The target is large ribosomal subunit protein uL23 from unclassified Candidatus Dependentiae.

Target sequence: MELNIYDIIKRPVITSKSIELYKKLGKITLEVHTSANKTMIKDAVEKIWAVKVAGVGVVNLEGKVKTFARRDFKSSDRKKAIITLKQGYKIEIPGMLETMGAVESAGVEKEDN

Starting antibody Fv, with heavy and light chains each numbered sequentially: VH: EVQLQQSGPVLVKPGASVKISCKASGYTFTSYYMHWVRQSNGKSLEWIGRIYPGSGITSYKHNFKDKASLTVDKSSSTAYMELHSLTSEDSAVYYCARDAFNYWGQGTTLTVSS VL: QAVVTQESALTTSPGETVTLTCRSSTGAVTYIHFPNWVQEKPDHLFTGLIAGTDIRVPGVPARFSGSLIGDKAALTITGAQTEDEAIYFCALQYAVPSVFGGGTKLTVL

Predicted complex (target, then binder):
Amino acid sequence: MELNIYDIIKRPVITSKSIELYKKLGKITLEVHTSANKTMIKDAVEKIWAVKVAGVGVVNLEGKVKTFARRDFKSSDRKKAIITLKQGYKIEIPGMLETMGAVESAGVEKEDN
Amino acid sequence: EVQLQQSGPVLVKPGASVKISCKASGYTFTSYYMHWVRQSNGKSLEWIGRIYPGSGITSYKHNFKDKASLTVDKSSSTAYMELHSLTSEDSAVYYCARDAFNYWGQGTTLTVSS
Amino acid sequence: QAVVTQESALTTSPGETVTLTCRSSTGAVTYIHFPNWVQEKPDHLFTGLIAGTDIRVPGVPARFSGSLIGDKAALTITGAQTEDEAIYFCALQYAVPSVFGGGTKLTVL
Repeated sequence: MELNIYDIIKRPVITSKSIELYKKLGKITLEVHTSANKTMIKDAVEKIWAVKVAGVGVVNLEGKVKTFARRDFKSSDRKKAIITLKQGYKIEIPGMLETMGAVESAGVEKEDN
Repeated sequence: EVQLQQSGPVLVKPGASVKISCKASGYTFTSYYMHWVRQSNGKSLEWIGRIYPGSGITSYKHNFKDKASLTVDKSSSTAYMELHSLTSEDSAVYYCARDAFNYWGQGTTLTVSS
Repeated sequence: QAVVTQESALTTSPGETVTLTCRSSTGAVTYIHFPNWVQEKPDHLFTGLIAGTDIRVPGVPARFSGSLIGDKAALTITGAQTEDEAIYFCALQYAVPSVFGGGTKLTVL
């Protein structure tokens, strides 16, 4: 299956942990296509943001069966990538730092649609 | 309070170069992109380029690669845009804007008159 | 080559809810297209409203909200006020270059 770069990189992950990684270490956490490998993710990130990537870590998140309103659901499998950039590069995630206080105050991970 | 203060209006002849400044205050200058945008005749906005002050790395819209040069002075928290080989078509209001265009300078009017 | 399209003009009344939209010629607008909303008032006064789809810039009134609706980014003003009469630009900031829409002139009676 051939994926374009916008099928590979879905959205930024905005949580207390991902914001700290971004602020402290400049690392970017993204939700990515479950079929994307590290090479595809690296190439997509470099093309989208005109940066150089030093490393990609991936985390597969298995979907779970959950019950809501007396019905069973299975949540989708998801994949996250943690992006490390070469020195001197930065990806600007618009609004990420502005949400840090709201996320921490709520005590809940913010999930984008 | 985030503030972006730009240099004053400029009137020049065709062929000249001009350097517009944008002094930042109220935040960590080196941690956010600075963008440059122009607006001609009160119409659409045109993105020119950006610079990351922490590294000096720049990106330009293709048609501005030879027109604009972006630099920063970290010690004064000031971003600069130099515009080269000016023509009357470069007459516009030029803005610096930070991050996701969430904070803007007041604009610098450039008039290139024949 | 992306073209960002907005309504050229909209009219509303004080107290009404109005939604402005932002469409891309290349396809659906998503969170990683980083749609931003900017307000221009008279004498070239530009103010950022929404950053990265739905994040309100500090100090922006709560009546302004951003979202994705179908394939478009949207700015919603819930309970419009007369001082909201302005031009509203959408910008997609996902790539080099960033691309601005043509702006929507909002008239409030």

Every structure and outcome here comes from a model's prediction, and none from an experiment.

The first trial puts tyrosine in place of light Ile32, a CDR-L1 residue resting against target Tyr6, Ile9 and Arg11. What happens to affinity?

Result: Predicted affinity falls. The variant cannot be placed confidently on the target, so there are no new contacts to read, though the ring may be too bulky here. The starting design remains the template, the running best on which each trial builds.

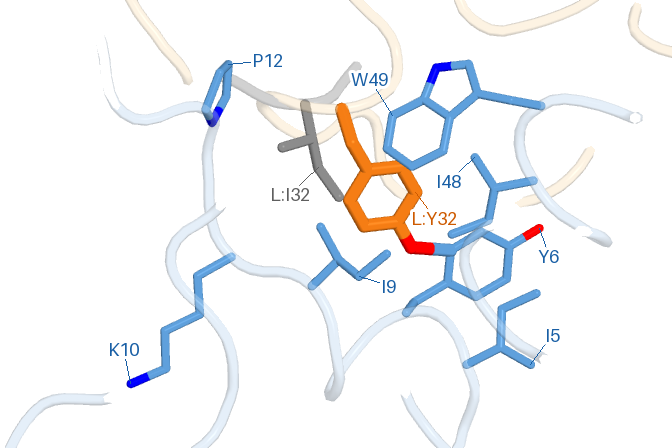
Tyrosine (orange) in place of light Ile32 (gray), with target residues including Tyr6, Ile9 and Trp49 in blue. Each close-up shows one of several predicted models, with close polar atoms joined by dashes; the discussion ignores those that don't recur across predictions.

Heavy Ala100, in CDR-H3, lies against target Pro94. With valine in its place, where does the variant land relative to the template?

Result: On par in the prediction, so alanine stays. Valine only grazes target Glu92 and Pro94, and the pose shifts. New contacts with target Lys90 and Ala50 may offset the lost bonds to target Glu98.

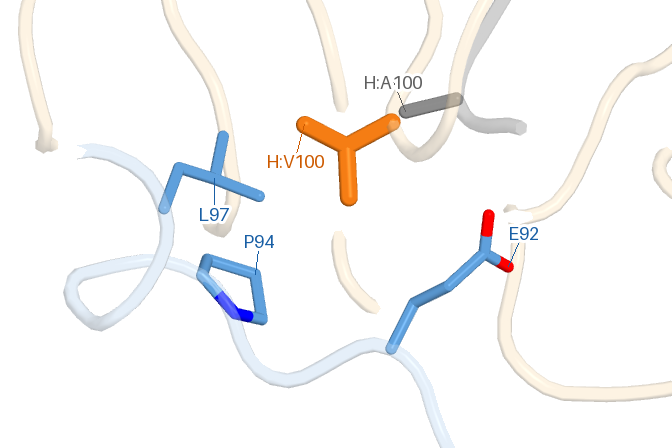
Valine in place of heavy Ala100, beside target Glu92, Pro94 and Leu97.

Heavy Ser31, in CDR-H1, has no stable contact with the target. What does glycine in its place mean for binding?

Result: Modelled binding is essentially unaltered, and the template stands. Glycine brushes target Leu97 and heavy Ile57 meets target Gly88, apparently to little effect.

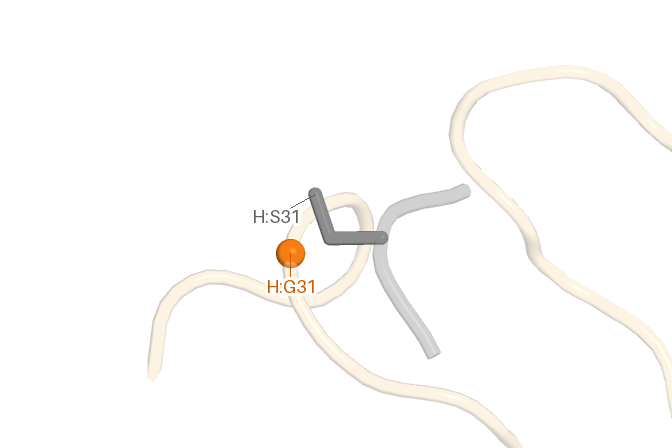
Glycine in place of heavy Ser31, with no target residue near enough to draw.

Light Ile55, in CDR-L2, sits against target Gly95. Will the target be bound less tightly with asparagine in its place?

Result: No, about equally tightly by prediction, and isoleucine stays. Asparagine covers the same glycine, while the heavy Ser31 backbone gains a hydrogen bond to target Lys90. This spot seems not to require a hydrophobic side chain.

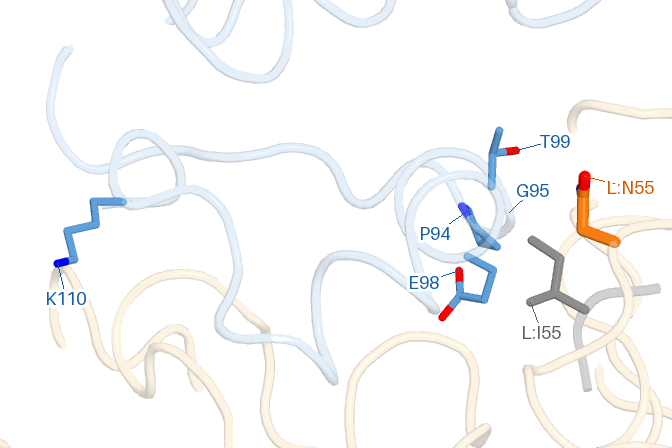
Asparagine in place of light Ile55, near target Pro94, Gly95 and Glu98.

Heavy Asp99, in CDR-H3, holds its negative charge close to those of target Glu92 and Glu98. How does glutamate in its place affect the favourability of binding?

Result: Computed favourability goes up, and this becomes the template. In a shifted pose, glutamate forms a salt bridge with target Lys90 and contacts target Leu97 and the like-charged Glu92. Its extra carbon may let the charge settle farther from target Glu98. Elsewhere, the binder's backbone gains hydrogen bonds to target Lys90 and Tyr6, while heavy Arg98 loses its salt bridge to target Glu98.

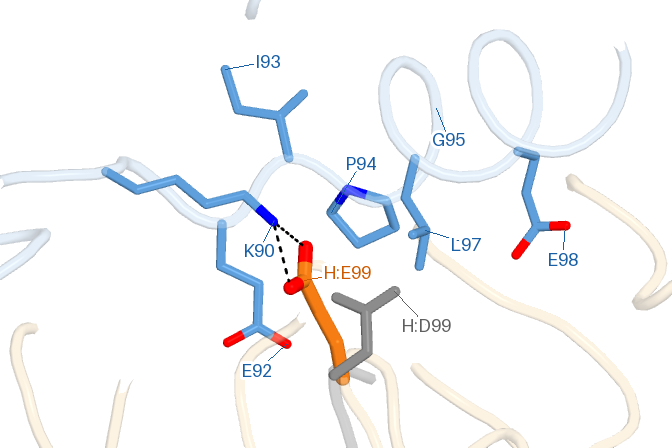
Glutamate in place of heavy Asp99, among target Lys90, Glu92, Leu97 and Glu98.

This trial combines aspartate in place of heavy Ser31, whose backbone bonds to target Lys90, with tyrosine in place of light Ser98, a CDR-L3 residue without a regular partner. What happens to affinity?

Result: Predicted affinity rises, and both substitutions are carried forward. The aspartate lightly touches target Leu97, the tyrosine skims target Glu92 and Pro94, and light Gln93 loses its backbone bond to target Tyr6. Such faint contacts do not explain the gain, and neither substitution can be credited alone.

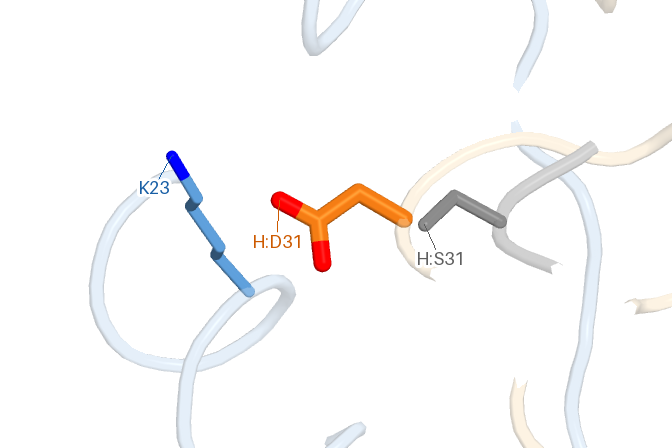
Aspartate in place of heavy Ser31, with target Lys23.

Light Ile32 now nestles among target Tyr6, Ile9, Arg11 and Ile48. Where does leucine in its place leave the design relative to the template?

Result: Below it in predicted binding, so isoleucine stays. Leucine keeps target Ile9 and reaches Trp49 but gives up the other partners, and light His33 comes away from target Tyr6. With both tyrosine and an equally sized isomer faring worse, isoleucine's branching pattern probably matters.

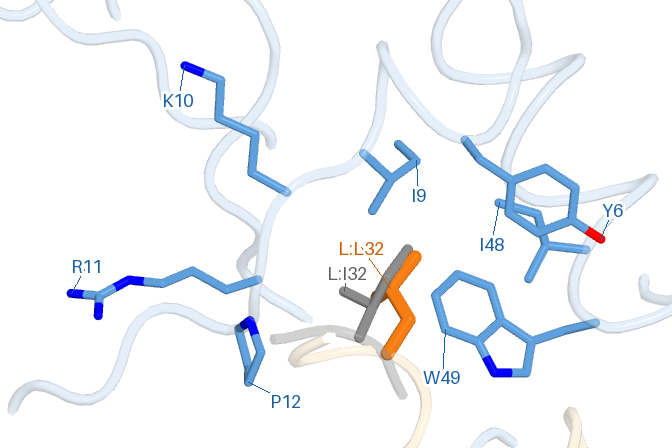
Leucine in place of light Ile32, near target Tyr6, Ile9, Arg11 and Trp49.

Heavy Phe101, in CDR-H3, makes no lasting contact with the target. What is the consequence of leucine in its place?

Result: Reduced binding in the model, so phenylalanine is retained. Leucine does not engage the target either, although light Ala51 now meets target Glu98. The contacts leave the loss unexplained; perhaps the ring supports the loop from within.

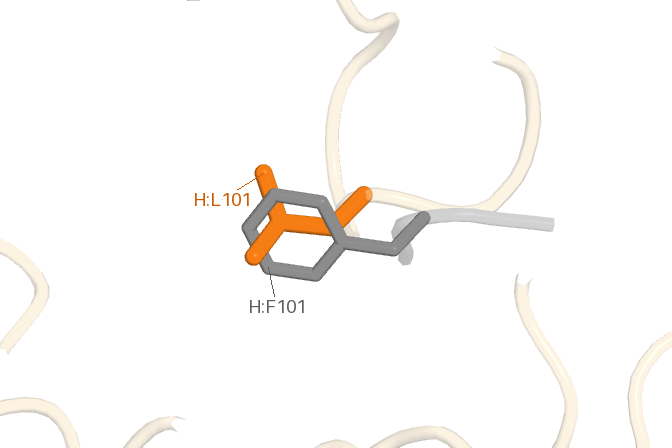
Leucine in place of heavy Phe101, with no target residue close enough to show.

Light Tyr98 just reaches target Glu92 and Pro94. Will tryptophan in its place loosen binding?

Result: No, the predicted hold is about as tight, and tyrosine stays. Tryptophan settles onto target Pro94, as aromatic rings often do with proline, but the closer contact brings no clear benefit.

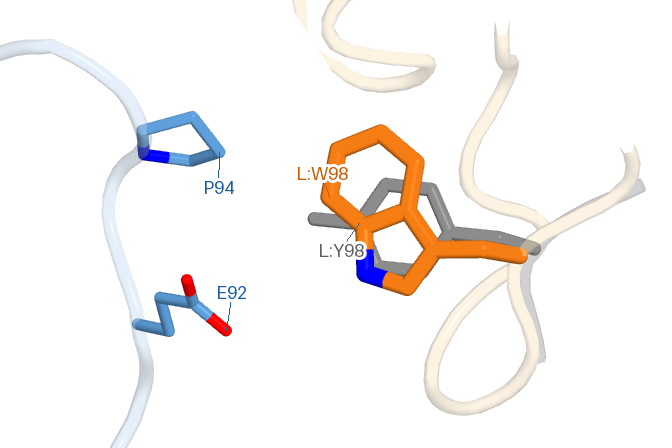
Tryptophan in place of light Tyr98, beside target Glu92 and Pro94.

Next come methionine in place of heavy Tyr33 and phenylalanine in place of light Tyr94. The heavy tyrosine lies along target Lys90 and Glu92, hydrogen bonding to the lysine's backbone, while the light one grazes target Tyr6. How is the favourability of binding affected?

Result: It is computed to be about the same, and neither substitution is kept. Methionine covers the same residues without the hydrogen bond, phenylalanine still grazes target Tyr6, and the heavy Asp31 backbone bonds to target Lys90. Both hydroxyls appear dispensable in this combination.

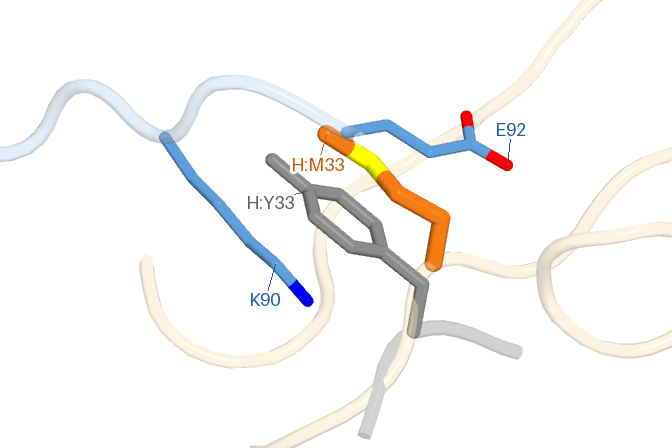
Methionine in place of heavy Tyr33, alongside target Lys90 and Glu92.

Heavy Arg50, in CDR-H2, forms a salt bridge with target Glu92, which heavy Glu99 also touches. What happens to affinity with tyrosine in place of heavy Arg50 and aspartate in place of heavy Glu99?

Result: Predicted affinity holds steady, and the template is unchanged. Tyrosine finds no consistent partner, aspartate sits near target Glu92 and Glu98, and heavy Asn102 loses its hydrogen bond to the latter. These contacts do not explain the tie, which suggests that glutamate's earlier advantage depends on its surroundings.

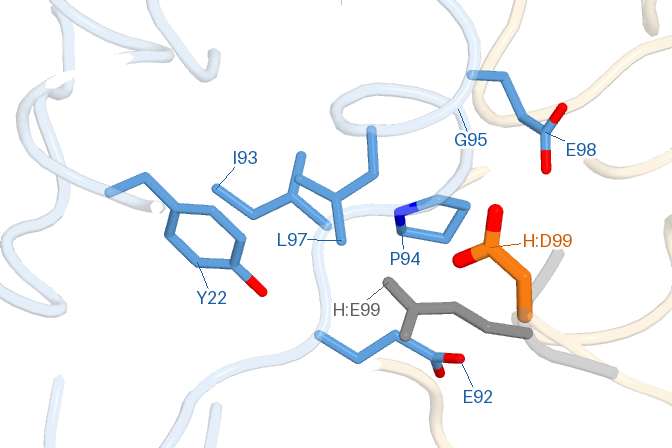
Aspartate in place of heavy Glu99, near target Glu92, Pro94 and Glu98.

Another pairing puts aspartate in place of heavy Glu99, beside target Glu92, and tyrosine in place of light Phe34, whose CDR-L1 ring contacts target Pro12, Trp49, Ile93 and Pro94. Where does this variant land?

Result: Far below the template in the prediction, and it is dropped. Tyrosine loses target Ile93. Aspartate touches target Pro94 and bonds to the Gly95 backbone, but again lies near both target glutamates. Heavy Asn102 and light Ile55 also lose contacts. A hydroxyl may be costly in this hydrophobic patch, though the trial cannot separate the two substitutions.

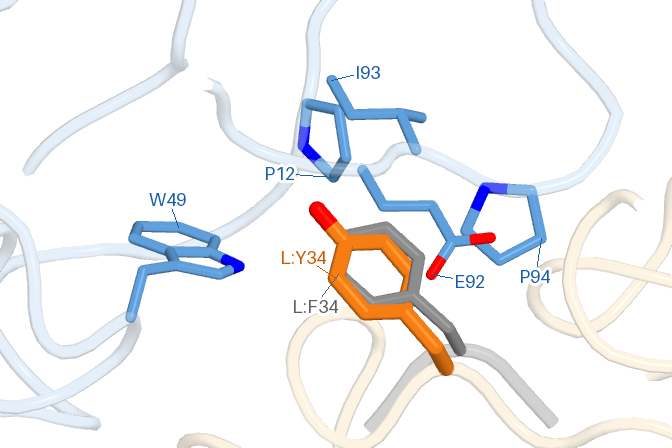
Tyrosine in place of light Phe34, among target Pro12, Trp49, Ile93 and Pro94.

What does methionine in place of light Phe34, alone against that same hydrophobic patch, mean for binding?

Result: Modelled binding is greatly reduced, so phenylalanine stays. Methionine holds target Ile93 and Pro94 but misses Pro12 and Trp49. Together with the tyrosine variant, this suggests that the patch suits a flat, wholly nonpolar ring.

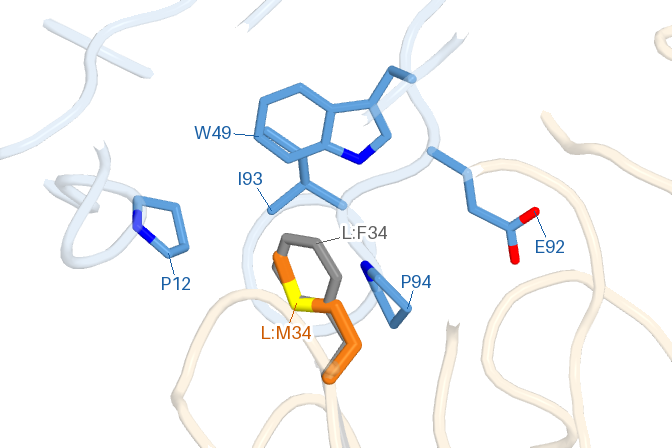
Methionine in place of light Phe34, with target Pro12, Trp49, Ile93 and Pro94.

Light Ala95, in CDR-L3, leans on target Ile48. Will the target be held less tightly with glycine in its place?

Result: No, more tightly by prediction, and glycine joins the template. It only brushes target Ile48 and Trp49, but light Gln93 gains a hydrogen bond to the backbone of target Glu92, and heavy Arg50 presses against that residue. Heavy Tyr33 loses its bond to target Lys90, heavy Ala100 leaves target Pro94, and light Phe34 leaves target Trp49. Glycine's flexibility may let the loop seat its neighbours better.

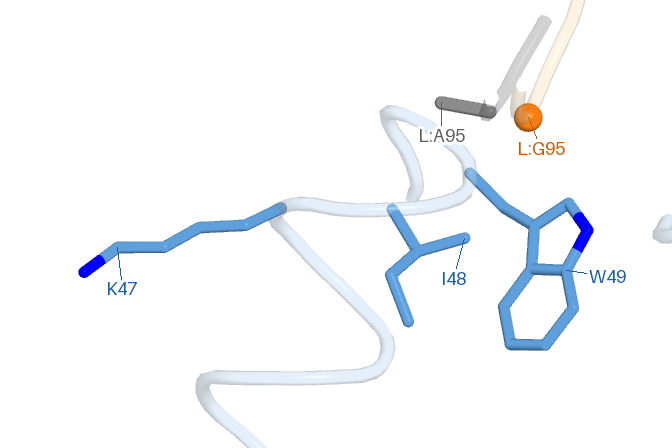
Glycine in place of light Ala95, near target Lys47, Ile48 and Trp49.

Light Gln93, in the same loop, hydrogen bonds to target Trp49 and the backbone of target Glu92. How does aspartate in its place affect the favourability of binding?

Result: Computed favourability drops sharply, and glutamine stays. Aspartate makes neither bond and scarcely reaches target Tyr6 and Trp49. Heavy Arg50 and light Tyr98 ease away from target Glu92, although heavy Tyr33 and Ala100 gain contacts. Aspartate is probably too short, and its charge may be unwelcome near target Glu92.

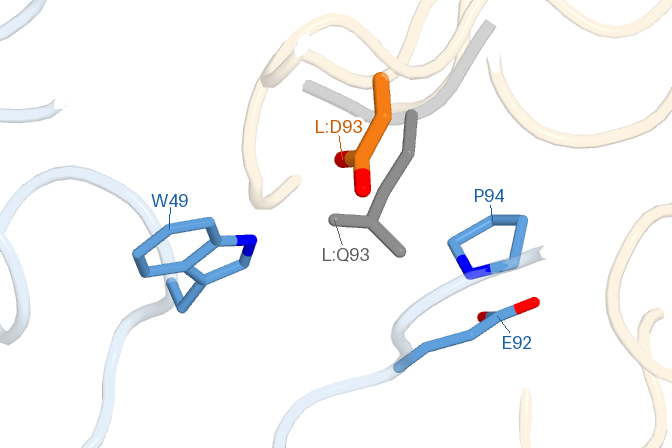
Aspartate in place of light Gln93, with target Trp49, Glu92 and Pro94.

The best design overall carries aspartate in place of heavy Ser31, glutamate in place of heavy Asp99, glycine in place of light Ala95 and tyrosine in place of light Ser98. It is predicted to bind far better than the starting design, with a confidently modelled interface.

Final sequence: VH: EVQLQQSGPVLVKPGASVKISCKASGYTFTDYYMHWVRQSNGKSLEWIGRIYPGSGITSYKHNFKDKASLTVDKSSSTAYMELHSLTSEDSAVYYCAREAFNYWGQGTTLTVSS VL: QAVVTQESALTTSPGETVTLTCRSSTGAVTYIHFPNWVQEKPDHLFTGLIAGTDIRVPGVPARFSGSLIGDKAALTITGAQTEDEAIYFCALQYGVPYVFGGGTKLTVL

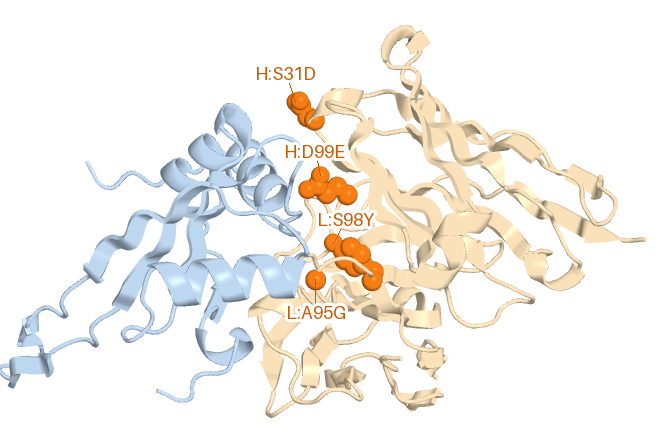
The final complex, with the target pale blue, the binder pale orange and the substituted side chains as orange spheres.

On this target's hydrophobic surface, the predictions favour closely fitted nonpolar side chains: light Ile32 against target Tyr6, Ile9 and Arg11, and light Phe34 against target Pro12, Ile93 and Pro94. Around target Glu92 they favour a polar network, with light Gln93 bonding to its backbone and to target Trp49, joined by heavy His35, heavy Arg50 and light Tyr98. That tyrosine's benefit is seen only together with heavy Asp31. Glycine is preferred at light 95, and glutamate over aspartate at heavy 99, at least while heavy Arg50 is present.

Light 55 and heavy 100 tolerate the alternatives tried. The changes to avoid, by these predictions, are reshaping light Ile32, replacing the plain ring of light Phe34, putting a short acid at light 93, and trimming heavy Phe101, which matters even without a steady hold on the target.